# Redesigning a nanobody against a bacterial radical SAM protein

The target is a bacterial protein of the radical SAM domain family. The nanobody's site is mostly helical and rich in glutamates and tyrosines, with a short stretch of loop and strand alongside. Every structure and binding verdict here is computed rather than measured.

Target: MANKGYTAKDIIEQCRKLDEAGIEYYFVYMTGLAGKDKGYKNAVNSAKVFSKVNPRFVHVDSLTLFEGTELYDMARAGTFIPAGEKERLEELKVFIKNLHIRTHLFANTVSNFYPVTAYLPRDKENILSELQYILDTVSEEEMLEYRHNLKSLG

Starting nanobody: QVQLQESGGGLVQAGGSLRLSCAASGSDIRVFLAGWYRQAPGKQRELLASIRLVGRTKYADSVKDRFTISRDNAKNTVYLQINSLKPEDTAVYYCNSDILQGGGGPRNYWGQGTQVTVSS

Folding the sequences together gives this model.
């Protein structure tokens, strides 16, 4: 499900009601969910929405395609093209760069190539530097190999 | 905060073997490029072997048939197996690693070193 402009207003309004009630909430952002070549736009648009609300935490995960899901079937049929590892990492970097709130960021699951736990905005520049180091020094092939080896070591 | 600690050095007779360990400590760290170096008194520190996150290795010609670098990513530990030791292998052995600590930025670290002494 892609982020659509008209649903953003609803999300922001509901979060404002939660803020007024003193109710804490968190968001999950999933890299790769928009598919190949769409990560940048998805990251910018989502970060704009998340920057207008007051989440306690923002959790970041990376899309995994499981047999038995509609998205898996779409990928087999060619109607959904999965994003590569470098694109997902670039998407994460763009998302964090454009996220302009005080929050606790959790991108610390095995589905993310590099697990991160950080406080924003305090740690933002350091996290961006870490992601850039990885993008500059680790190839797509190496990222895929690492992910494959993680399953076999599991 | 983040530290590299070498261990496994010592006195060994020529022809013997040792296994050196380089353990990275700290919360939420990941070791990326890692290498083993050595420095004999009065000489410059030399690179012996390096290993990438996915296990790809490179070796200096002088040691490639006798030394093996490896890593255990779950333990954030890099190893150097040093075989068929010669007196000229006597040196302080250092590990060096690029380490990312979530939110701390990428940094390069050296360990304190471990002494290897090979007697004839």
């Amino acid at each position: 499900m892609a982020n659509k402009g008209y649903t953003a207003k609803d999300i922001i309004e509901q979060c404002r009601k939660l803020d007024e009630a003193g109710i804490e909430y968190y968001f999950v952002y999933m890299t790769g969910l928009a598919g190949k070549d769409k990560g940048y736009k998805n990251a910018v648009n989502s970060a704009k929405v998340f920057s207008k609300v007051n989440p306690r935490f923002v959790h970041v995960d990376s899309l995994t395609l499981f047999e038995g899901t509609e998205l898996y079937d779409m990928a087999r049929a060619g109607t959904f093209i999965p994003a590569g590892e470098k694109e997902r990492l670039e998407e994460l970097k763009v998302f964090i760069k454009n996220l302009h709130i005080r929050t606790h960021l959790f991108a610390n699951t095995v589905s993310n190539f590099y697990p991160v736990t950080a406080y924003l905005p305090r740690d933002k520049e350091n996290i961006l530097s870490e992601l850039q180091y990885i993008l500059d020094t680790v190839s797509e092939e190496e990222m895929l190999e690492y992910r494959h080896n993680l399953k076999s070591l599991g | 905060q983040v530290q590299l600690q070498e261990s496994g050095g010592g006195l060994v007779q020529a022809g013997g073997s040792l296994r050196l360990s380089c353990a990275a400590s700290g919360s939420d760290i990941r070791v990326f490029l890692a290498g083993w170096y050595r420095q004999a008194p009065g000489k410059q520190r030399e690179l012996l072997a390096s290993i990438r996150l996915v296990g790809r290795t490179k070796y200096a010609d002088s040691v490639k048939d006798r030394f093996t670098i490896s890593r255990d990513n779950a333990k954030n530990t890099v190893y150097l197996q040093i075989n068929s030791l010669k007196p000229e292998d006597t040196a302080v052995y250092y590990c060096n690693s690029d380490i990312l600590q979530g939110g701390g930025g990428p940094r390069n670290y050296w360990g304190q070193g471990t002494q290897v002494t090979v007697s004839s």

Numbering runs sequentially along each chain, with no antibody scheme. Each round modifies the parent sequence, the best design so far.

## Round 1

Changing Arg52 to His in CDR2 is predicted to strengthen binding, and this variant becomes the parent. Arg52 formed a salt bridge with target Glu142 and hydrogen-bonded to the Thr137 backbone, whereas histidine only grazes Thr137 and Val138. Binder Arg56 takes over both lost interactions, so the shorter side chain may give its neighbor room.

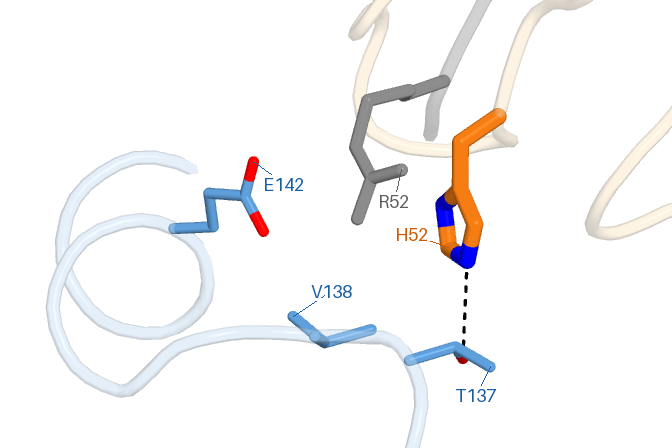
Arg52 to His near Thr137, Val138 and Glu142, with the old side chain gray, the new one orange and target residues blue. These views use one predicted model apiece and draw its polar contacts as dashes; some don't hold up in repeat predictions, and the text doesn't count them.

## Round 2

Three CDR3 substitutions, Gly102 to Asp, Gly105 to Leu and Pro106 to Lys, are strongly disfavored by the calculation. No reliable pose emerges. The glycine backbones hydrogen-bonded to target Tyr114 and Glu130, and the proline rested on Ser129, Glu130 and Tyr133. Larger side chains may disrupt this close fit.

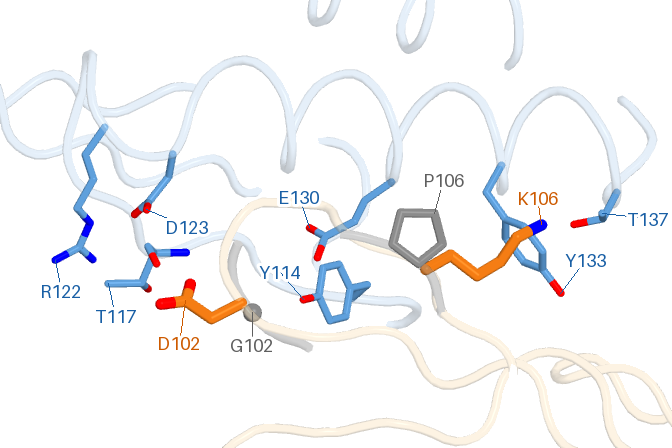
Pro106 to Lys and Gly102 to Asp, overlaid on the parent pose near Tyr114, Glu130 and Tyr133.

## Round 3

With Arg30 to Lys in CDR1, predicted affinity falls sharply. In the parent, arginine hydrogen-bonds to the backbone of target Phe113 and lies against Tyr114. Lysine instead pairs with Glu142, and the nanobody docks differently. Keeping the charge is not enough here.

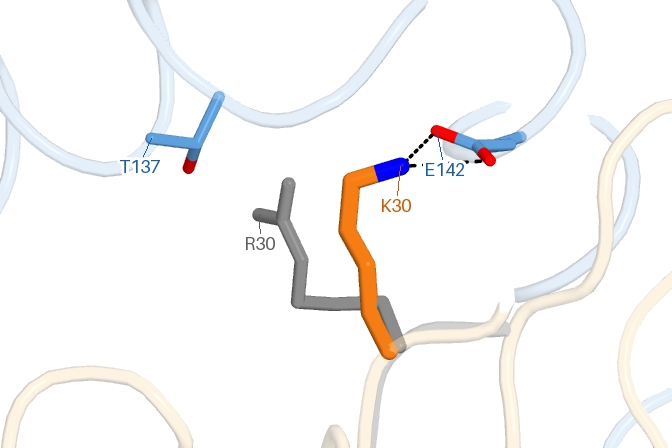
Arg30 to Lys near Thr137 and Glu142, with the parent overlaid on the new pose.

## Round 4

Combining Arg30 to Lys, His52 to Lys and Gly102 to Asn is predicted to be helpful, and all three carry forward. Lys30 only brushes target Pro115 and Tyr146, while Lys52 makes a salt bridge with Glu142. Asn102 trades glycine's bond to Tyr114 for packing on Val116 and Thr117 and a hydrogen bond to the Thr117 backbone. Binder Arg56 also reaches Glu141.

No single substitution can claim the gain, but Lys30, disfavored alone, shows how much context matters.

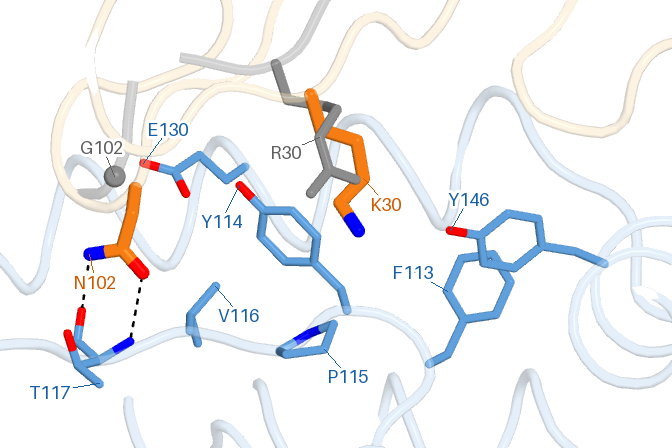
Gly102 to Asn and Arg30 to Lys beside target residues Phe113 through Thr117 and Tyr146.

## Round 5

Asn102 to Val is predicted to weaken binding greatly. Valine has no amide to bond with the backbone of target Thr117 and finds no lasting contact. Binder Phe32 also loses Tyr114, and Arg56 loses Glu141. Asparagine's hydrogen bond may therefore help seat the whole interface.

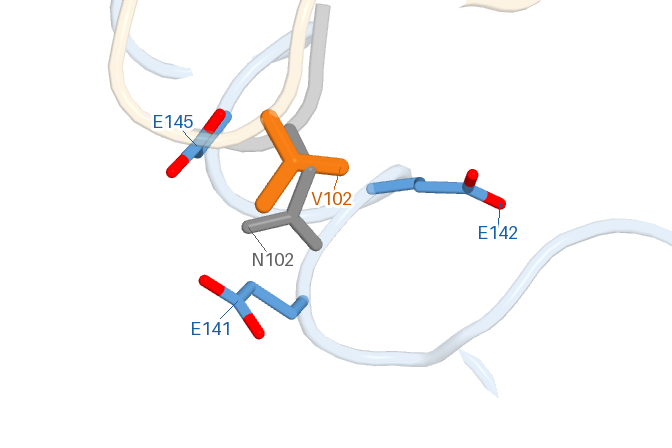
The Asn102 to Val variant with the parent overlaid on its pose, showing Glu141, Glu142 and Glu145.

## Round 6

The calculation heavily disfavors Val54 to Arg in CDR2. Valine sat against target Glu142 and Tyr146, but arginine merely skims the helix, forming no salt bridge despite the nearby acids. Binder Arg56 loses Glu142, and Leu53 loses Tyr146. A compact side chain seems to matter more here than extra charge.

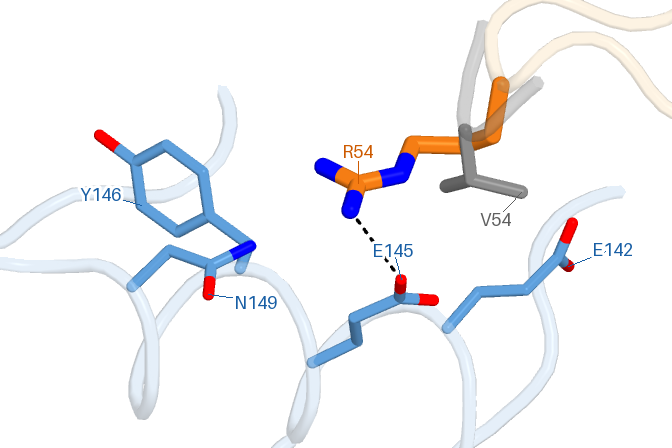
Val54 to Arg near Glu142, Glu145, Tyr146 and Asn149.

## Round 7

Arg56 to His, Asn102 to Asp and Gly105 to Glu together are predicted to be very harmful. The model cannot place this variant confidently. Arg56 bridged target Glu141, Glu142 and Glu145, which short, mostly neutral histidine is unlikely to do. The new acids may also be repelled near Glu130, Gly105's backbone partner.

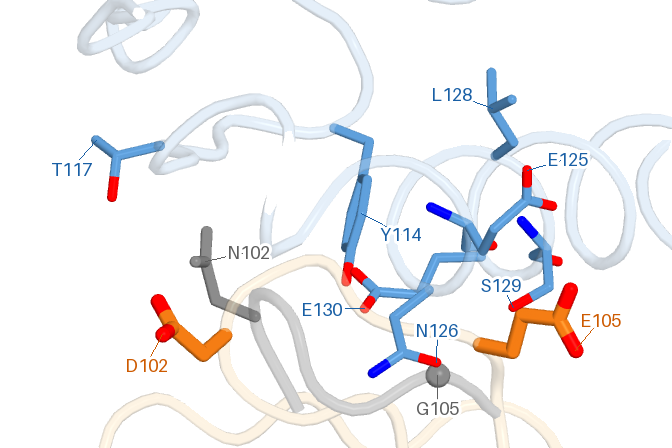
Asn102 to Asp and Gly105 to Glu, overlaid on the parent pose near Thr117, Asn126 and Glu130.

## Round 8

Predicted affinity drops steeply with Phe32 to Glu, Asn102 to Asp and Pro106 to Ile. The pose is uncertain, so only the old contacts offer clues. Phe32, in CDR1, covered target Tyr114, Tyr133, Ile134 and Val138, a hydrophobic patch ill suited to a charge. Asp102 also lacks asparagine's hydrogen-bond donor.

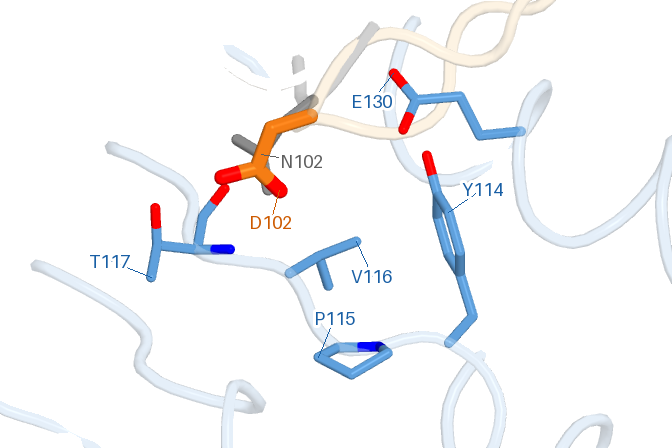
Asn102 to Asp, overlaid on the parent pose near Tyr114 through Thr117 and Glu130.

## Round 9

Phe32 to Leu, Gly103 to Asn and Gly104 to Pro are expected to weaken binding severely. No dependable pose is found. The two glycine backbones bonded to target Glu130, with Gly103 also reaching Asn126. Proline lacks a backbone NH to donate, and leucine may underfill the hydrophobic patch.

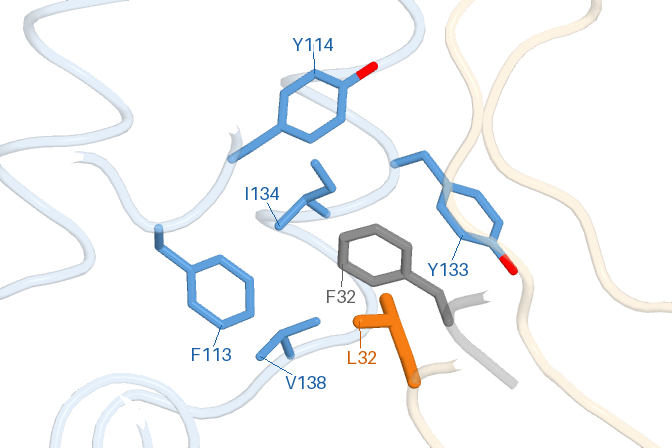
Phe32 to Leu amid Phe113, Tyr114, Tyr133, Ile134 and Val138.

## Round 10

The set Lys30 to Arg, Asn102 to Gly and Gly104 to Leu is strongly disfavored by the calculation. Arg30 packs against target Pro115, and Leu104 keeps the backbone bond to Glu130. Gly102 gives up asparagine's hold on Val116 and Thr117. That is the clearest loss, though leucine could also strain the loop.

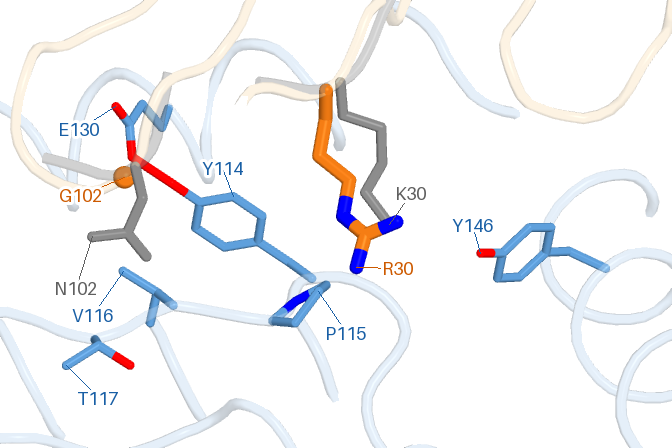
Asn102 to Gly and Lys30 to Arg near Pro115, Val116, Thr117 and Tyr146.

## Round 11

For Phe32 to Asp, Lys52 to Arg and Gly104 to Gln, predicted affinity plunges. The docking is too uncertain to read contacts from. Arginine could in principle keep lysine's salt bridge with target Glu142, so likelier culprits are a charge facing the hydrophobic patch and reduced CDR3 flexibility.

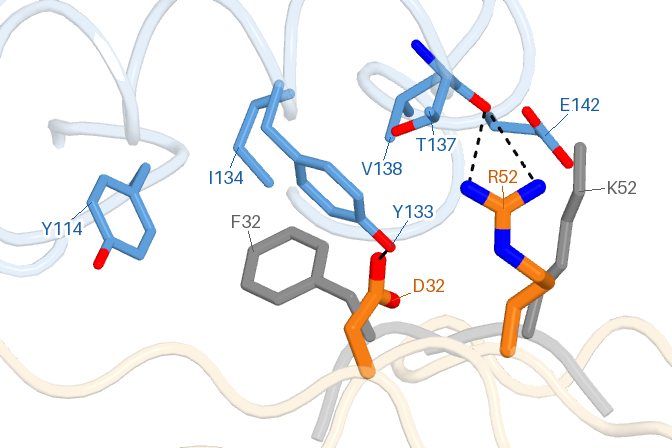
Phe32 to Asp and Lys52 to Arg near Tyr133, Ile134, Val138 and Glu142.

## Round 12

Lys52 to Asn, Leu100 to Phe and Asn102 to Arg are predicted to do substantial harm. The pose shifts, and Asn52 reduces the salt bridge with target Glu142 to a hydrogen bond. Phe100 keeps Glu130 and Tyr133 but loses leucine's contacts with Tyr114 and Ile134. Arg102 leaves Thr117 to pair with Asp123, close to the like charge of target Arg122.

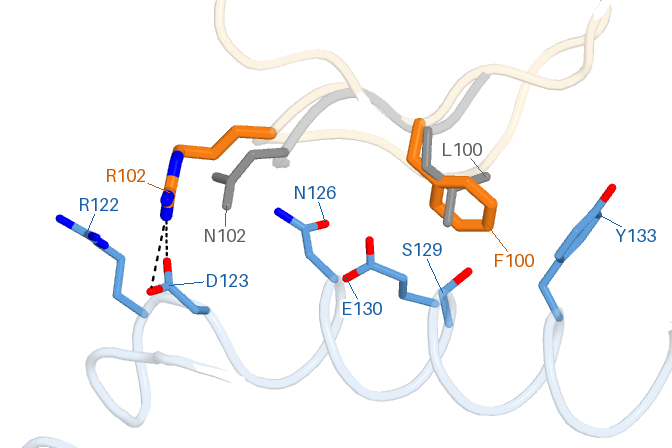
Leu100 to Phe and Asn102 to Arg near Arg122, Asp123, Glu130 and Tyr133, with the parent overlaid on the new pose.

## Round 13

Introducing Phe32 to Ile, Gly104 to Thr and Pro106 to Ser lowers predicted affinity drastically. The model settles on no trustworthy pose. Isoleucine and serine probably reproduce less of the packing that the two rings made around target Tyr133, while branched threonine may restrict the loop at Glu130.

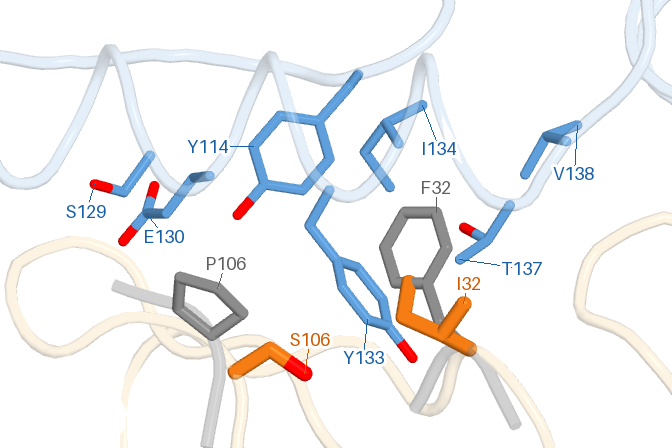
Phe32 to Ile and Pro106 to Ser near Ser129, Glu130, Tyr133 and Ile134.

## Round 14

Phe32 to Tyr, Arg56 to Thr and Asn102 to Glu are firmly disfavored by the calculation, with a large drop and no credible pose. Tyrosine keeps the ring, but threonine cannot replace Arg56's three salt bridges, and glutamate cannot donate to the backbone of target Thr117. Tyrosine's own effect remains unknown.

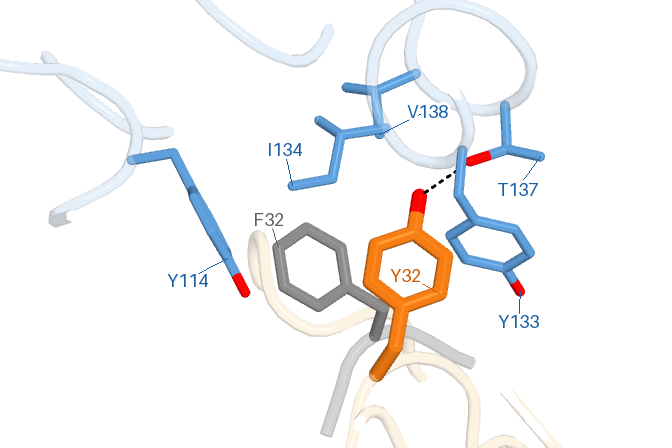
Phe32 to Tyr beside Tyr114, Tyr133, Ile134 and Val138.

## Round 15

Binding is predicted to weaken markedly with Leu33 to Lys, Leu100 to Ile and Asn102 to Tyr. Position 33, in CDR1, hardly reaches target Tyr133 either way. Ile100 loses Tyr114 and Tyr133, while Tyr102 leans on Tyr114 and Pro115 instead of bonding to Thr117. Binder Arg56 also loses Glu141 and Glu142, suggesting a wider disturbance.

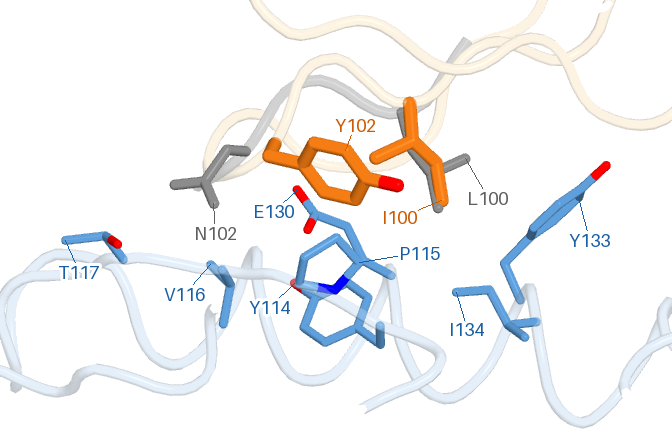
Leu100 to Ile and Asn102 to Tyr near Tyr114, Pro115, Glu130 and Ile134.

## Round 16

Phe32 to Val, Leu53 to Trp and Pro106 to Lys are predicted to be highly harmful. Val32 and Lys106 each keep only target Tyr133 among their former partners. Trp53, in CDR2, adds Phe113 and Ile134 to leucine's contact with Tyr146, but this apparently cannot offset the losses.

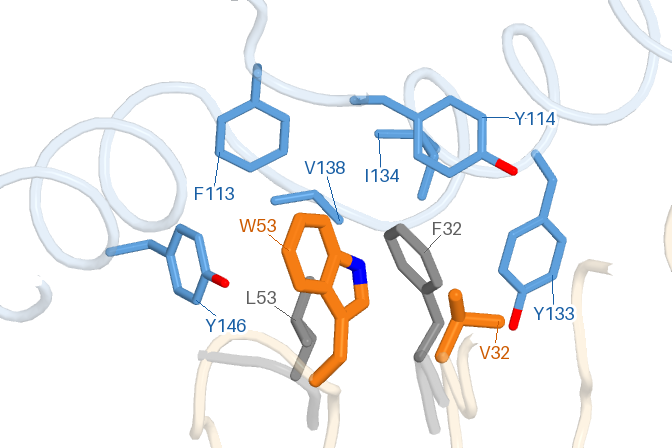
Phe32 to Val and Leu53 to Trp near Phe113, Tyr133, Ile134 and Tyr146.

## What the target wants

The best design comes from round 4 and differs from the start by Arg30 to Lys, Arg52 to Lys and Gly102 to Asn. Its interface is confidently modelled, and its predicted binding is far stronger than the starting nanobody's.

Final nanobody: QVQLQESGGGLVQAGGSLRLSCAASGSDIKVFLAGWYRQAPGKQRELLASIKLVGRTKYADSVKDRFTISRDNAKNTVYLQINSLKPEDTAVYYCNSDILQNGGGPRNYWGQGTQVTVSS

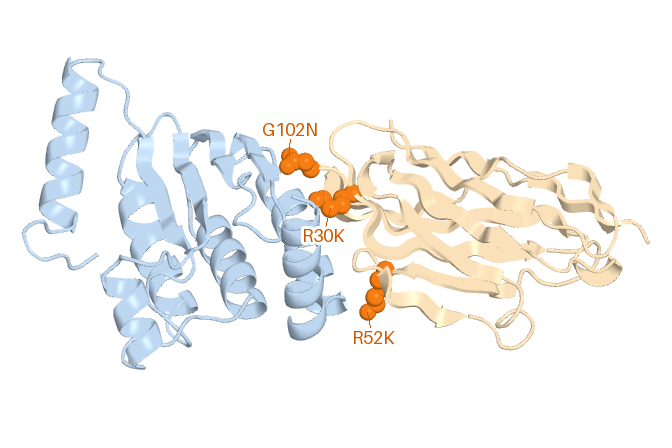
The final complex, with the target pale blue, the binder pale orange and side chains that differ from the start as orange spheres.

The predictions favor hydrophobic binder residues over target Tyr114, Tyr133 and Ile134, supplied by Phe32 and Leu100, with Asp98 hydrogen-bonding to Tyr133. In CDR2, they favor long positive side chains, Lys52 and Arg56, facing the glutamate cluster, and nonpolar Leu53 and Val54 against Tyr146. In CDR3, they favor Asn102 bonding to the Thr117 backbone, glycines at 103 to 105 presenting their backbones to Glu130, and Pro106 packing alongside.

The clearest things to avoid are valine at 102 and arginine at 54, each disfavored alone. Replacing Phe32, removing Arg56's charge, adding acids to CDR3 or enlarging glycines 103 to 105 also looks risky, though those substitutions only ever come in combinations.